Recognition of a metal-sulfur cluster assembly factor by a nanobody

A glutamate projects from a helix of the Devosia metal-sulfur cluster assembly factor, offering its carboxylate to a loop of the nanobody examined here. Other acidic side chains flank it, and nearby lie a small hydrophobic patch and a loop with exposed backbone. The structures and all effects on binding described below come from a model's predictions of the interface, and none has been measured.

Target sequence: MTFEPSIAPSLQPSLARVLDPEIGINIVDLGLVYLAQERDRHIDVQMTLTSRACPMGRLVIEEVRDQVASDFPAAVTVNIELVWDPPWNPDFINDAGRRALGRQPKGNS

Starting nanobody: QVQLQESGGGLVQAGGSLRLSCAVSGIEFSENYMYWYRQAPGKQRELVAIITLYGRTDYADSAKGRFTISRDNTKNTVYLQMDNLKPEDTAVYYCNARRALGEYWGQGTQVTVSS

A model of the two together, with the target as the first chain:
Amino acid sequence: MTFEPSIAPSLQPSLARVLDPEIGINIVDLGLVYLAQERDRHIDVQMTLTSRACPMGRLVIEEVRDQVASDFPAAVTVNIELVWDPPWNPDFINDAGRRALGRQPKGNS
Amino acid sequence: QVQLQESGGGLVQAGGSLRLSCAVSGIEFSENYMYWYRQAPGKQRELVAIITLYGRTDYADSAKGRFTISRDNTKNTVYLQMDNLKPEDTAVYYCNARRALGEYWGQGTQVTVSS
């Protein structure tokens, strides 16, 4: 399956402020946002997590909702949908995300 | 120069409480997720609590219901209120700040819980 995310330019800066709290890199650069669009003041975001077992998934989704609602106060709805198809994989990380991973300190614990 | 300075550690009897503080300078505090980690002797450093930009919090299972993370962006400070302390909470507690590019650690503060 081919993965190509679709993120409206007006939404990208807002979404890029939200981090995966364990990795410390924003969810756009990690390739976690699959779709983000605004239409007639309805905002729809489809996103995933690095695994189904991610214990902080609700925290990430709630932070996305708060960030978007704050930046788009005229929005009628903000819908954040957790999706699992396609499953996330590290190839979805963009160049900025790969550079950020390369700059993190060594030592994983 | 970035500084994260923890304080508030010490010796406390089991069942007691402590409030840790971490004062942050040299970075834009409000743009950082803030974390508390701890490391007991001979163990790996473990996450204790997280607070996001918008104040969402999460806790390790061992801390849920007993510890509360909070932040004050006007004082550039993150807190960890620790209640009903147990000997197994004995560790060095570290403050950690993260944003899109950059991660910073404090030097840690010792918490010792006697039975």

Residues are numbered sequentially along each chain, without an antibody numbering scheme. The glutamate is target E63, which accepts hydrogen bonds from T52, L53 and Y54 in the binder's CDR2. Binder R56 pairs with target E62 and D66, while binder I50 rests against target P21 and M56. In CDR1, Y33 and Y35 hydrogen-bond to the backbone of target L19 and P21, respectively. Each mutant is built from and compared with the baseline, the best design so far.

With Y to T at position 54, in CDR2, predicted affinity rises sharply. The tyrosine lies along the target helix and hydrogen-bonds to Q67 and S70. Threonine keeps the backbone bond to E63 and directs its own hydroxyl to E63 and D66, while binder L53 gains contact with target R17. A hydroxyl held close to the backbone seems better placed for these carboxylates. This mutant becomes the baseline.

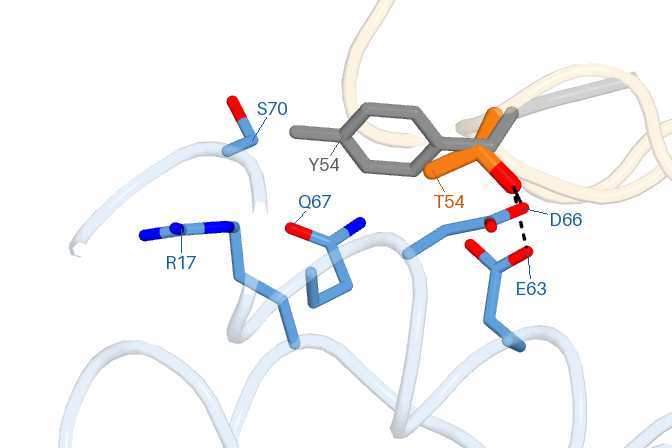
Y to T at position 54, with the old side chain gray, the new one orange, and target R17, E63, D66, Q67 and S70 blue. Throughout, dashed lines are the polar contacts of just the one model drawn; the text follows the consensus of the predictions, so the two can differ.

R to K at position 98 and L to G at position 101, both in CDR3, together make predicted binding stronger. R98 hydrogen-bonds to the backbone of target P21 and E22, and L101 lies against target A100 and R103; their replacements only graze the target. The contacts do not explain the gain, and neither substitution can be credited alone. Both are carried forward.

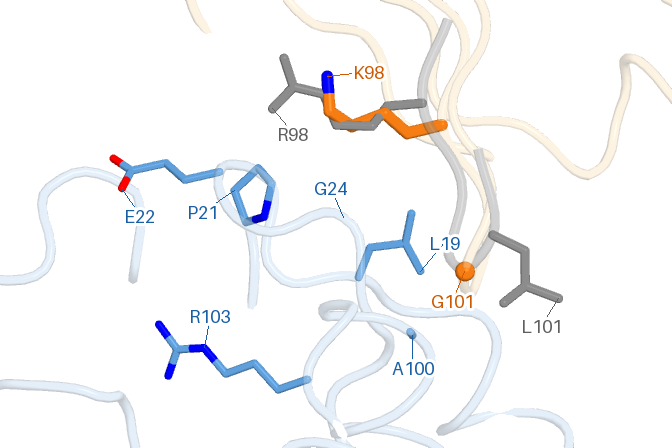
R to K at position 98 and L to G at position 101, near target P21, E22, A100 and R103.

When Y to R at position 33 is combined with R to K at position 56, predicted affinity falls steeply. The mutant cannot be placed on the target with confidence, so the fate of the Y33 contact with target L19 and of the R56 salt bridges is unknown. Either substitution could be responsible, and the baseline stands.

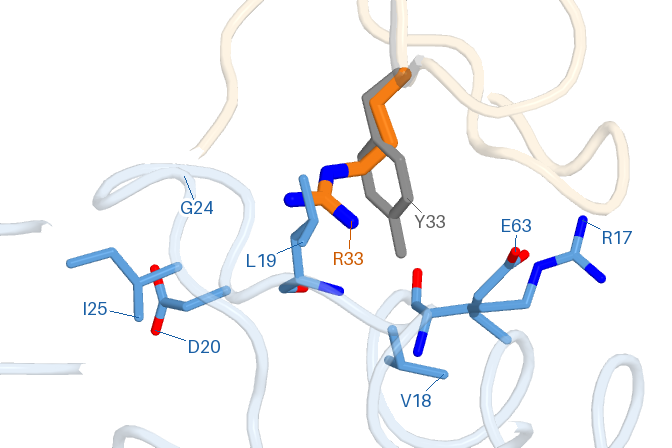
Y to R at position 33, laid onto the earlier design's pose beside target R17, L19 and E63.

T to Y at position 54 restores the original residue, and the mutant ranks worse. Tyrosine recovers its hydrogen bonds to target Q67 and S70 but gives up those of the threonine hydroxyl to E63 and D66. The same preference now appears with two different CDR3 sequences, suggesting that engaging the acidic residues is worth more than covering extra helix. T54 stays.

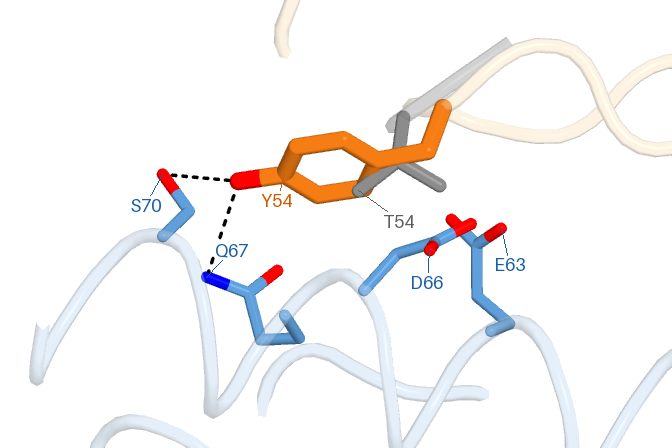
T to Y at position 54, with target E63, D66, Q67 and S70.

A mutant with T to R at position 52 and R to L at position 99 is predicted to bind far more weakly. In the baseline, T52 fits against target L59 and hydrogen-bonds to E63, whereas R99 in CDR3 only brushes the target. No reliable complex emerges for the mutant, which is set aside. Arginine may be too bulky for the threonine's place despite its complementary charge, but the paired substitutions leave this unproven.

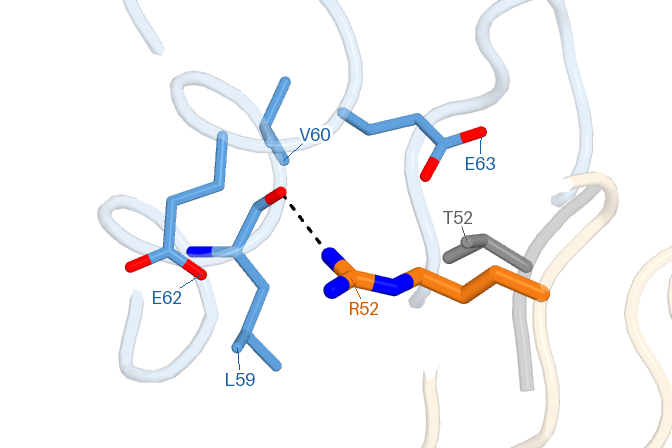
T to R at position 52, with target L59, V60, E62 and E63.

After E to D at position 31 and L to V at position 53, predicted affinity decreases. Each side chain is a carbon shorter. In CDR1, D31 loses the salt bridge that E31 makes with target R17. In CDR2, V53 loses both the leucine's contact with R17 and its backbone bond to target E63. Insufficient reach at either position is a plausible cause, and neither substitution is kept.

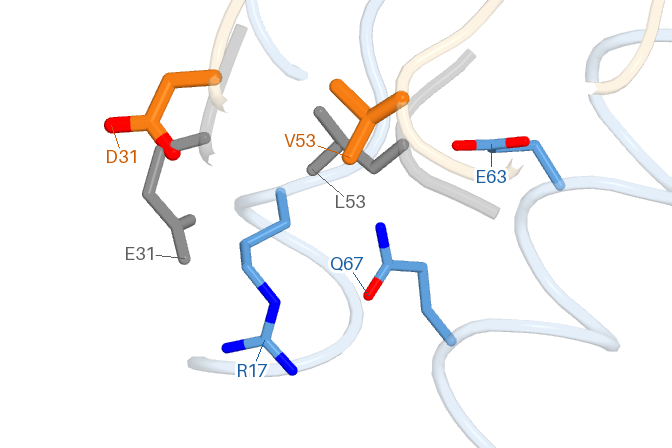
E to D at position 31 and L to V at position 53, with target R17, E63 and Q67.

With A to Q at position 100, in CDR3, predicted affinity increases. The alanine scarcely reaches target G24. Glutamine lies along target I25 and N26 and hydrogen-bonds to N26 and D29, while its main chain bonds to the G24 backbone and to target R103. Framework L47 also gains contact with target M56. An amide both donates and accepts hydrogen bonds, which probably suits this mixture of polar groups. Q100 joins the baseline.

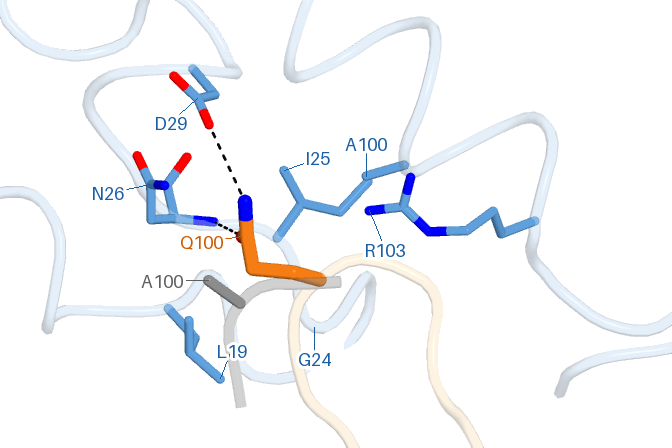
A to Q at position 100, with target G24, I25, N26, D29 and R103.

Y to K at position 33 makes predicted binding much weaker. The CDR1 tyrosine rests on target L19 and hydrogen-bonds to its backbone, whereas the lysine mutant has no trustworthy bound arrangement. Here a substitution at position 33 is sufficient by itself, perhaps because a flexible, charged chain is a poor stand-in for a flat ring against leucine. The baseline is unchanged.

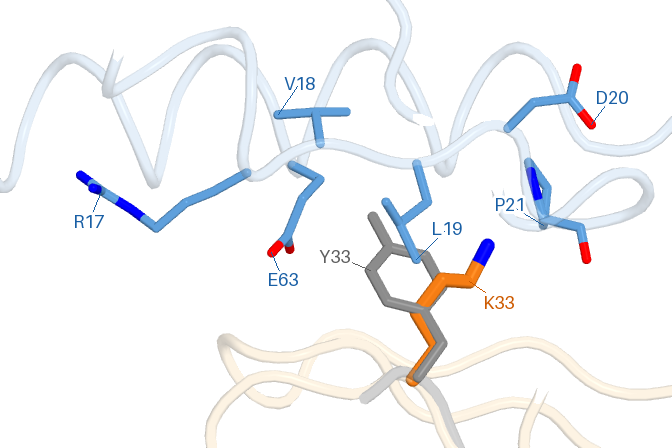
Y to K at position 33, laid onto the earlier design's pose near target L19, P21 and E63.

E to Q at position 103, in CDR3, leaves predicted affinity about the same. Both side chains lie against target P105, so the charge appears dispensable. Elsewhere, binder G101 gains a backbone bond with target G24, and Q100 loses its packing against target N26. The baseline keeps E103.

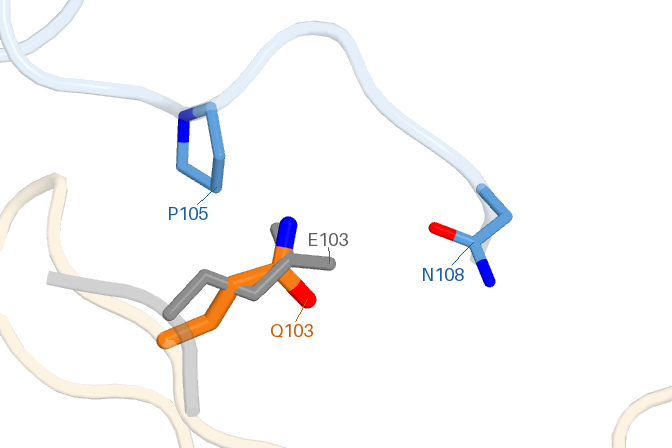
E to Q at position 103, with target P105 and N108.

The mutant carrying R to Y at position 56, in CDR2, ranks worse. Tyrosine contacts target E62, E63 and D66 and hydrogen-bonds to D66, but it cannot form the arginine's salt bridges. Binder I50 and K98 also lose their respective contacts with target L59 and G24. A positive charge seems to serve this acidic face better than a neutral ring does, and R56 is retained.

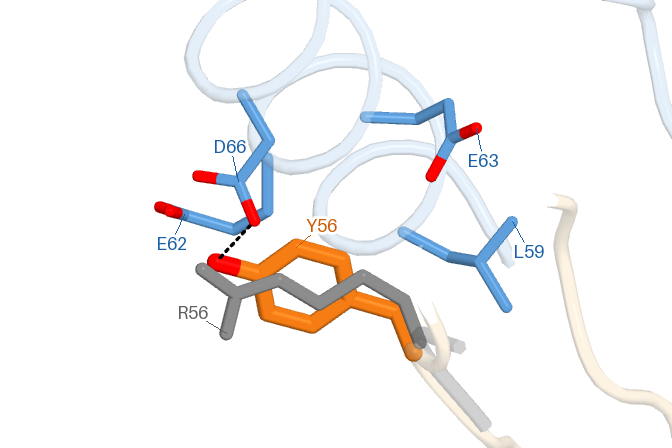
R to Y at position 56, with target L59, E62, E63 and D66.

With D to L at position 58, also in CDR2, predicted binding is essentially unchanged. Aspartate touches target L59, and leucine reaches M56 as well. Binder Y33 gains contact with target P21, but I50 loses it, and binder L47 parts from M56. Hydrophobic contact thus appears to be redistributed with little net gain. D58 remains.

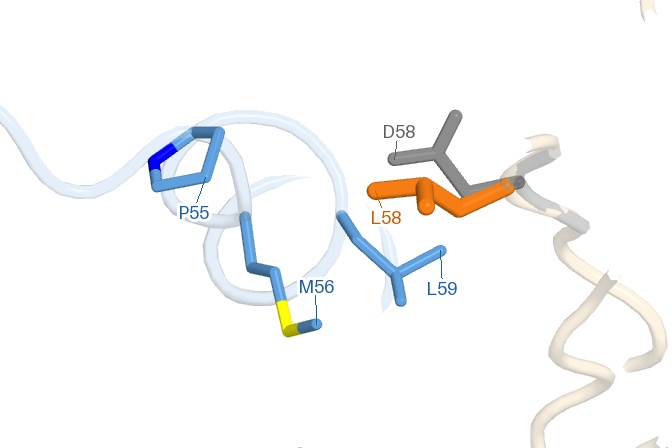
D to L at position 58, with target P55, M56 and L59.

K to Q at position 98 gives a mutant that ranks about level with the baseline. Lysine rests against target G24, while glutamine only skims that loop, and binder L47 loses contact with target M56. The lysine's charge therefore seems to contribute little, although K98 stays in place.

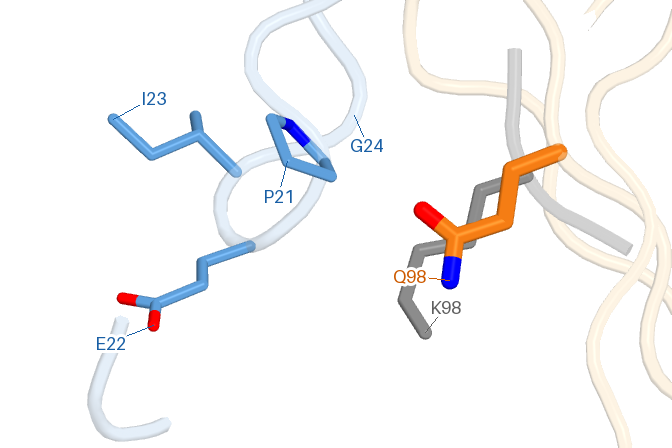
K to Q at position 98, with target P21, E22, I23 and G24.

After D to E at position 58, predicted affinity holds roughly steady. Glutamate touches target L59 as aspartate does, and binder Y33, L47 and I50 change contacts just as in the leucine mutant. The position appears tolerant of both length and charge. The substitution is not adopted.

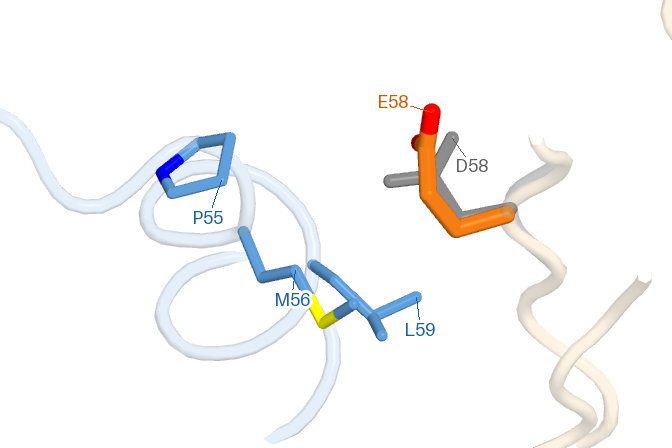
D to E at position 58, with target P55, M56 and L59.

With Y to H at position 33, the nanobody is predicted to bind far more weakly. Its placement is too uncertain to show what replaces the tyrosine's contacts with target L19. Histidine is aromatic and can hydrogen-bond, but its smaller, more polar ring may be unable to cover the leucine and reach its backbone at once. Y33 is kept.

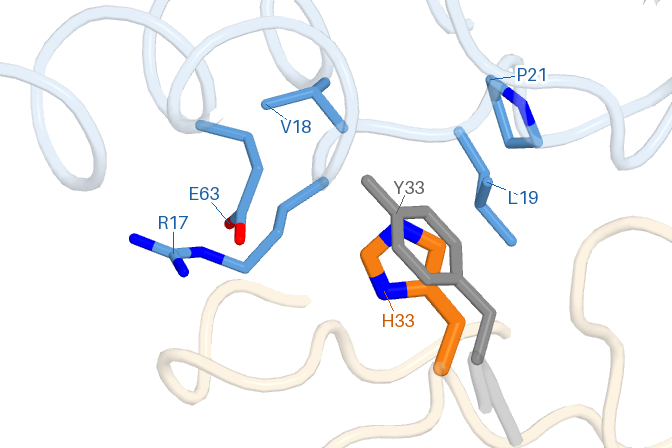
Y to H at position 33, with target R17, V18, L19, P21 and E63.

For Y to T at position 33, predicted affinity drops sharply. Threonine makes only glancing contact with target L19, and the hydrogen bond disappears. The losses extend to the other loops: binder L53 gives up its backbone bond to target E63, and Q100 its backbone bond to G24 and its packing on N26. The tyrosine, which remains in the baseline, may therefore help to seat the whole nanobody.

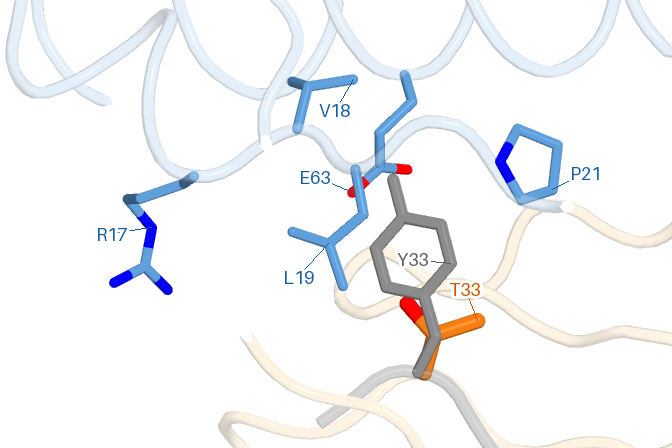
Y to T at position 33, with target R17, V18, L19, P21 and E63.

Q to Y at position 100 makes predicted binding weaker. Tyrosine preserves the hydrogen bonds to target G24 and D29 and lies against target I25 and A100, but the bonds to target N26 and R103 are gone. Binder K98 also shifts from target G24 to E22. The ring's added surface apparently fails to repay the lost polar contacts, so Q100 stays.

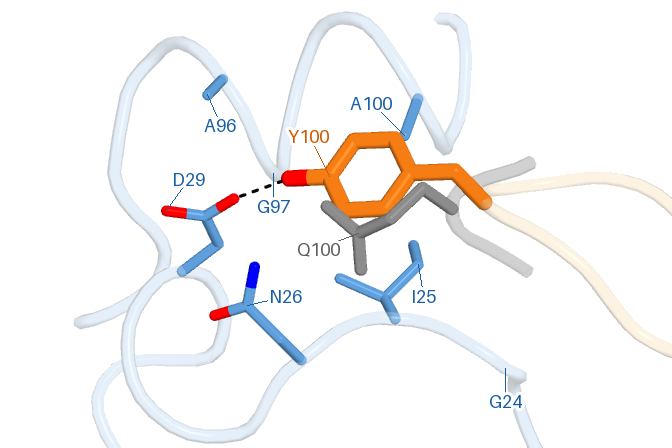
Q to Y at position 100, with target G24, I25, N26, D29 and A100.

A mutant combining Y to R at position 33 with R to H at position 56 ranks far worse. R33 keeps a hydrogen bond to the target L19 backbone and adds a salt bridge to E63, but no longer rests on L19. H56 makes hydrogen bonds to target E62 and D66 in place of salt bridges. Binder T52 loses its bond to E63, and I50 and L53 part from target P21 and R17, respectively. The substitutions cannot be separated, but the new ion pair seems not to offset these losses, and neither is kept.

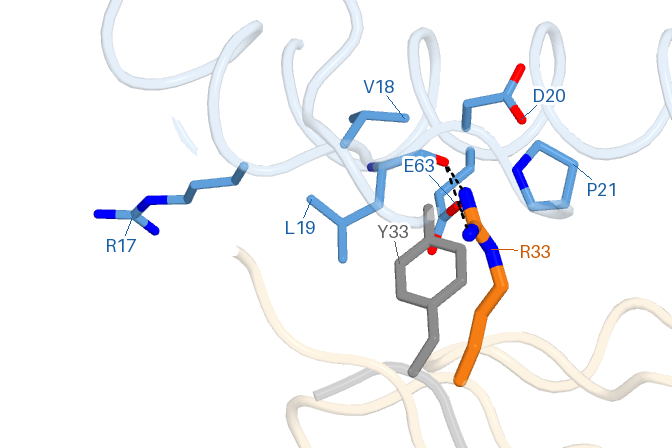
Y to R at position 33, with target R17, L19, P21 and E63.

The best design overall carries Y to T at position 54, R to K at position 98, A to Q at position 100 and L to G at position 101. It is predicted to bind far more tightly than the starting nanobody, and its interface is modelled with confidence.

Final nanobody: QVQLQESGGGLVQAGGSLRLSCAVSGIEFSENYMYWYRQAPGKQRELVAIITLTGRTDYADSAKGRFTISRDNTKNTVYLQMDNLKPEDTAVYYCNAKRQGGEYWGQGTQVTVSS

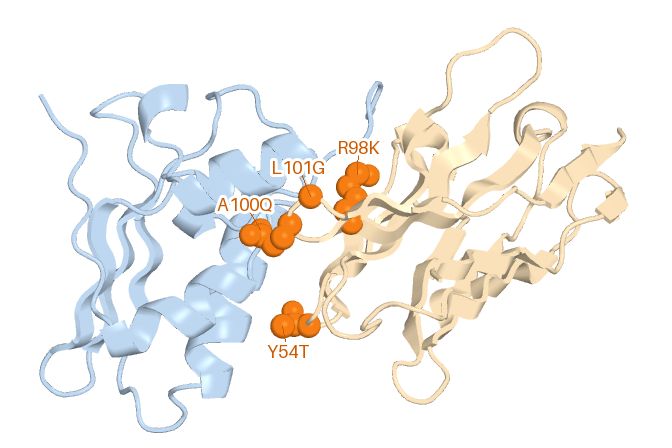
The whole final complex, with the target pale blue, the binder pale orange and the side chains that differ from the start as orange spheres.

The predictions favor a binder that meets the target's acidic helix with short hydroxyl side chains and a positive charge: T52 and T54 around E63, and R56 across E62 and D66. On the target's exposed loop they favor tyrosine at position 33, against L19, and glutamine at position 100, bonding to N26 and D29. Binder Y35, L47 and I50 cover target P21, M56 and L59, although no mutant tests them. Positions 58, 98 and 103 tolerate the single substitutions tried. The predictions argue against replacing Y33 and against tyrosine at positions 54, 56 and 100. Less certainly, since the evidence comes from paired substitutions, they also discourage bulk at position 52 and shorter side chains at positions 31 and 53.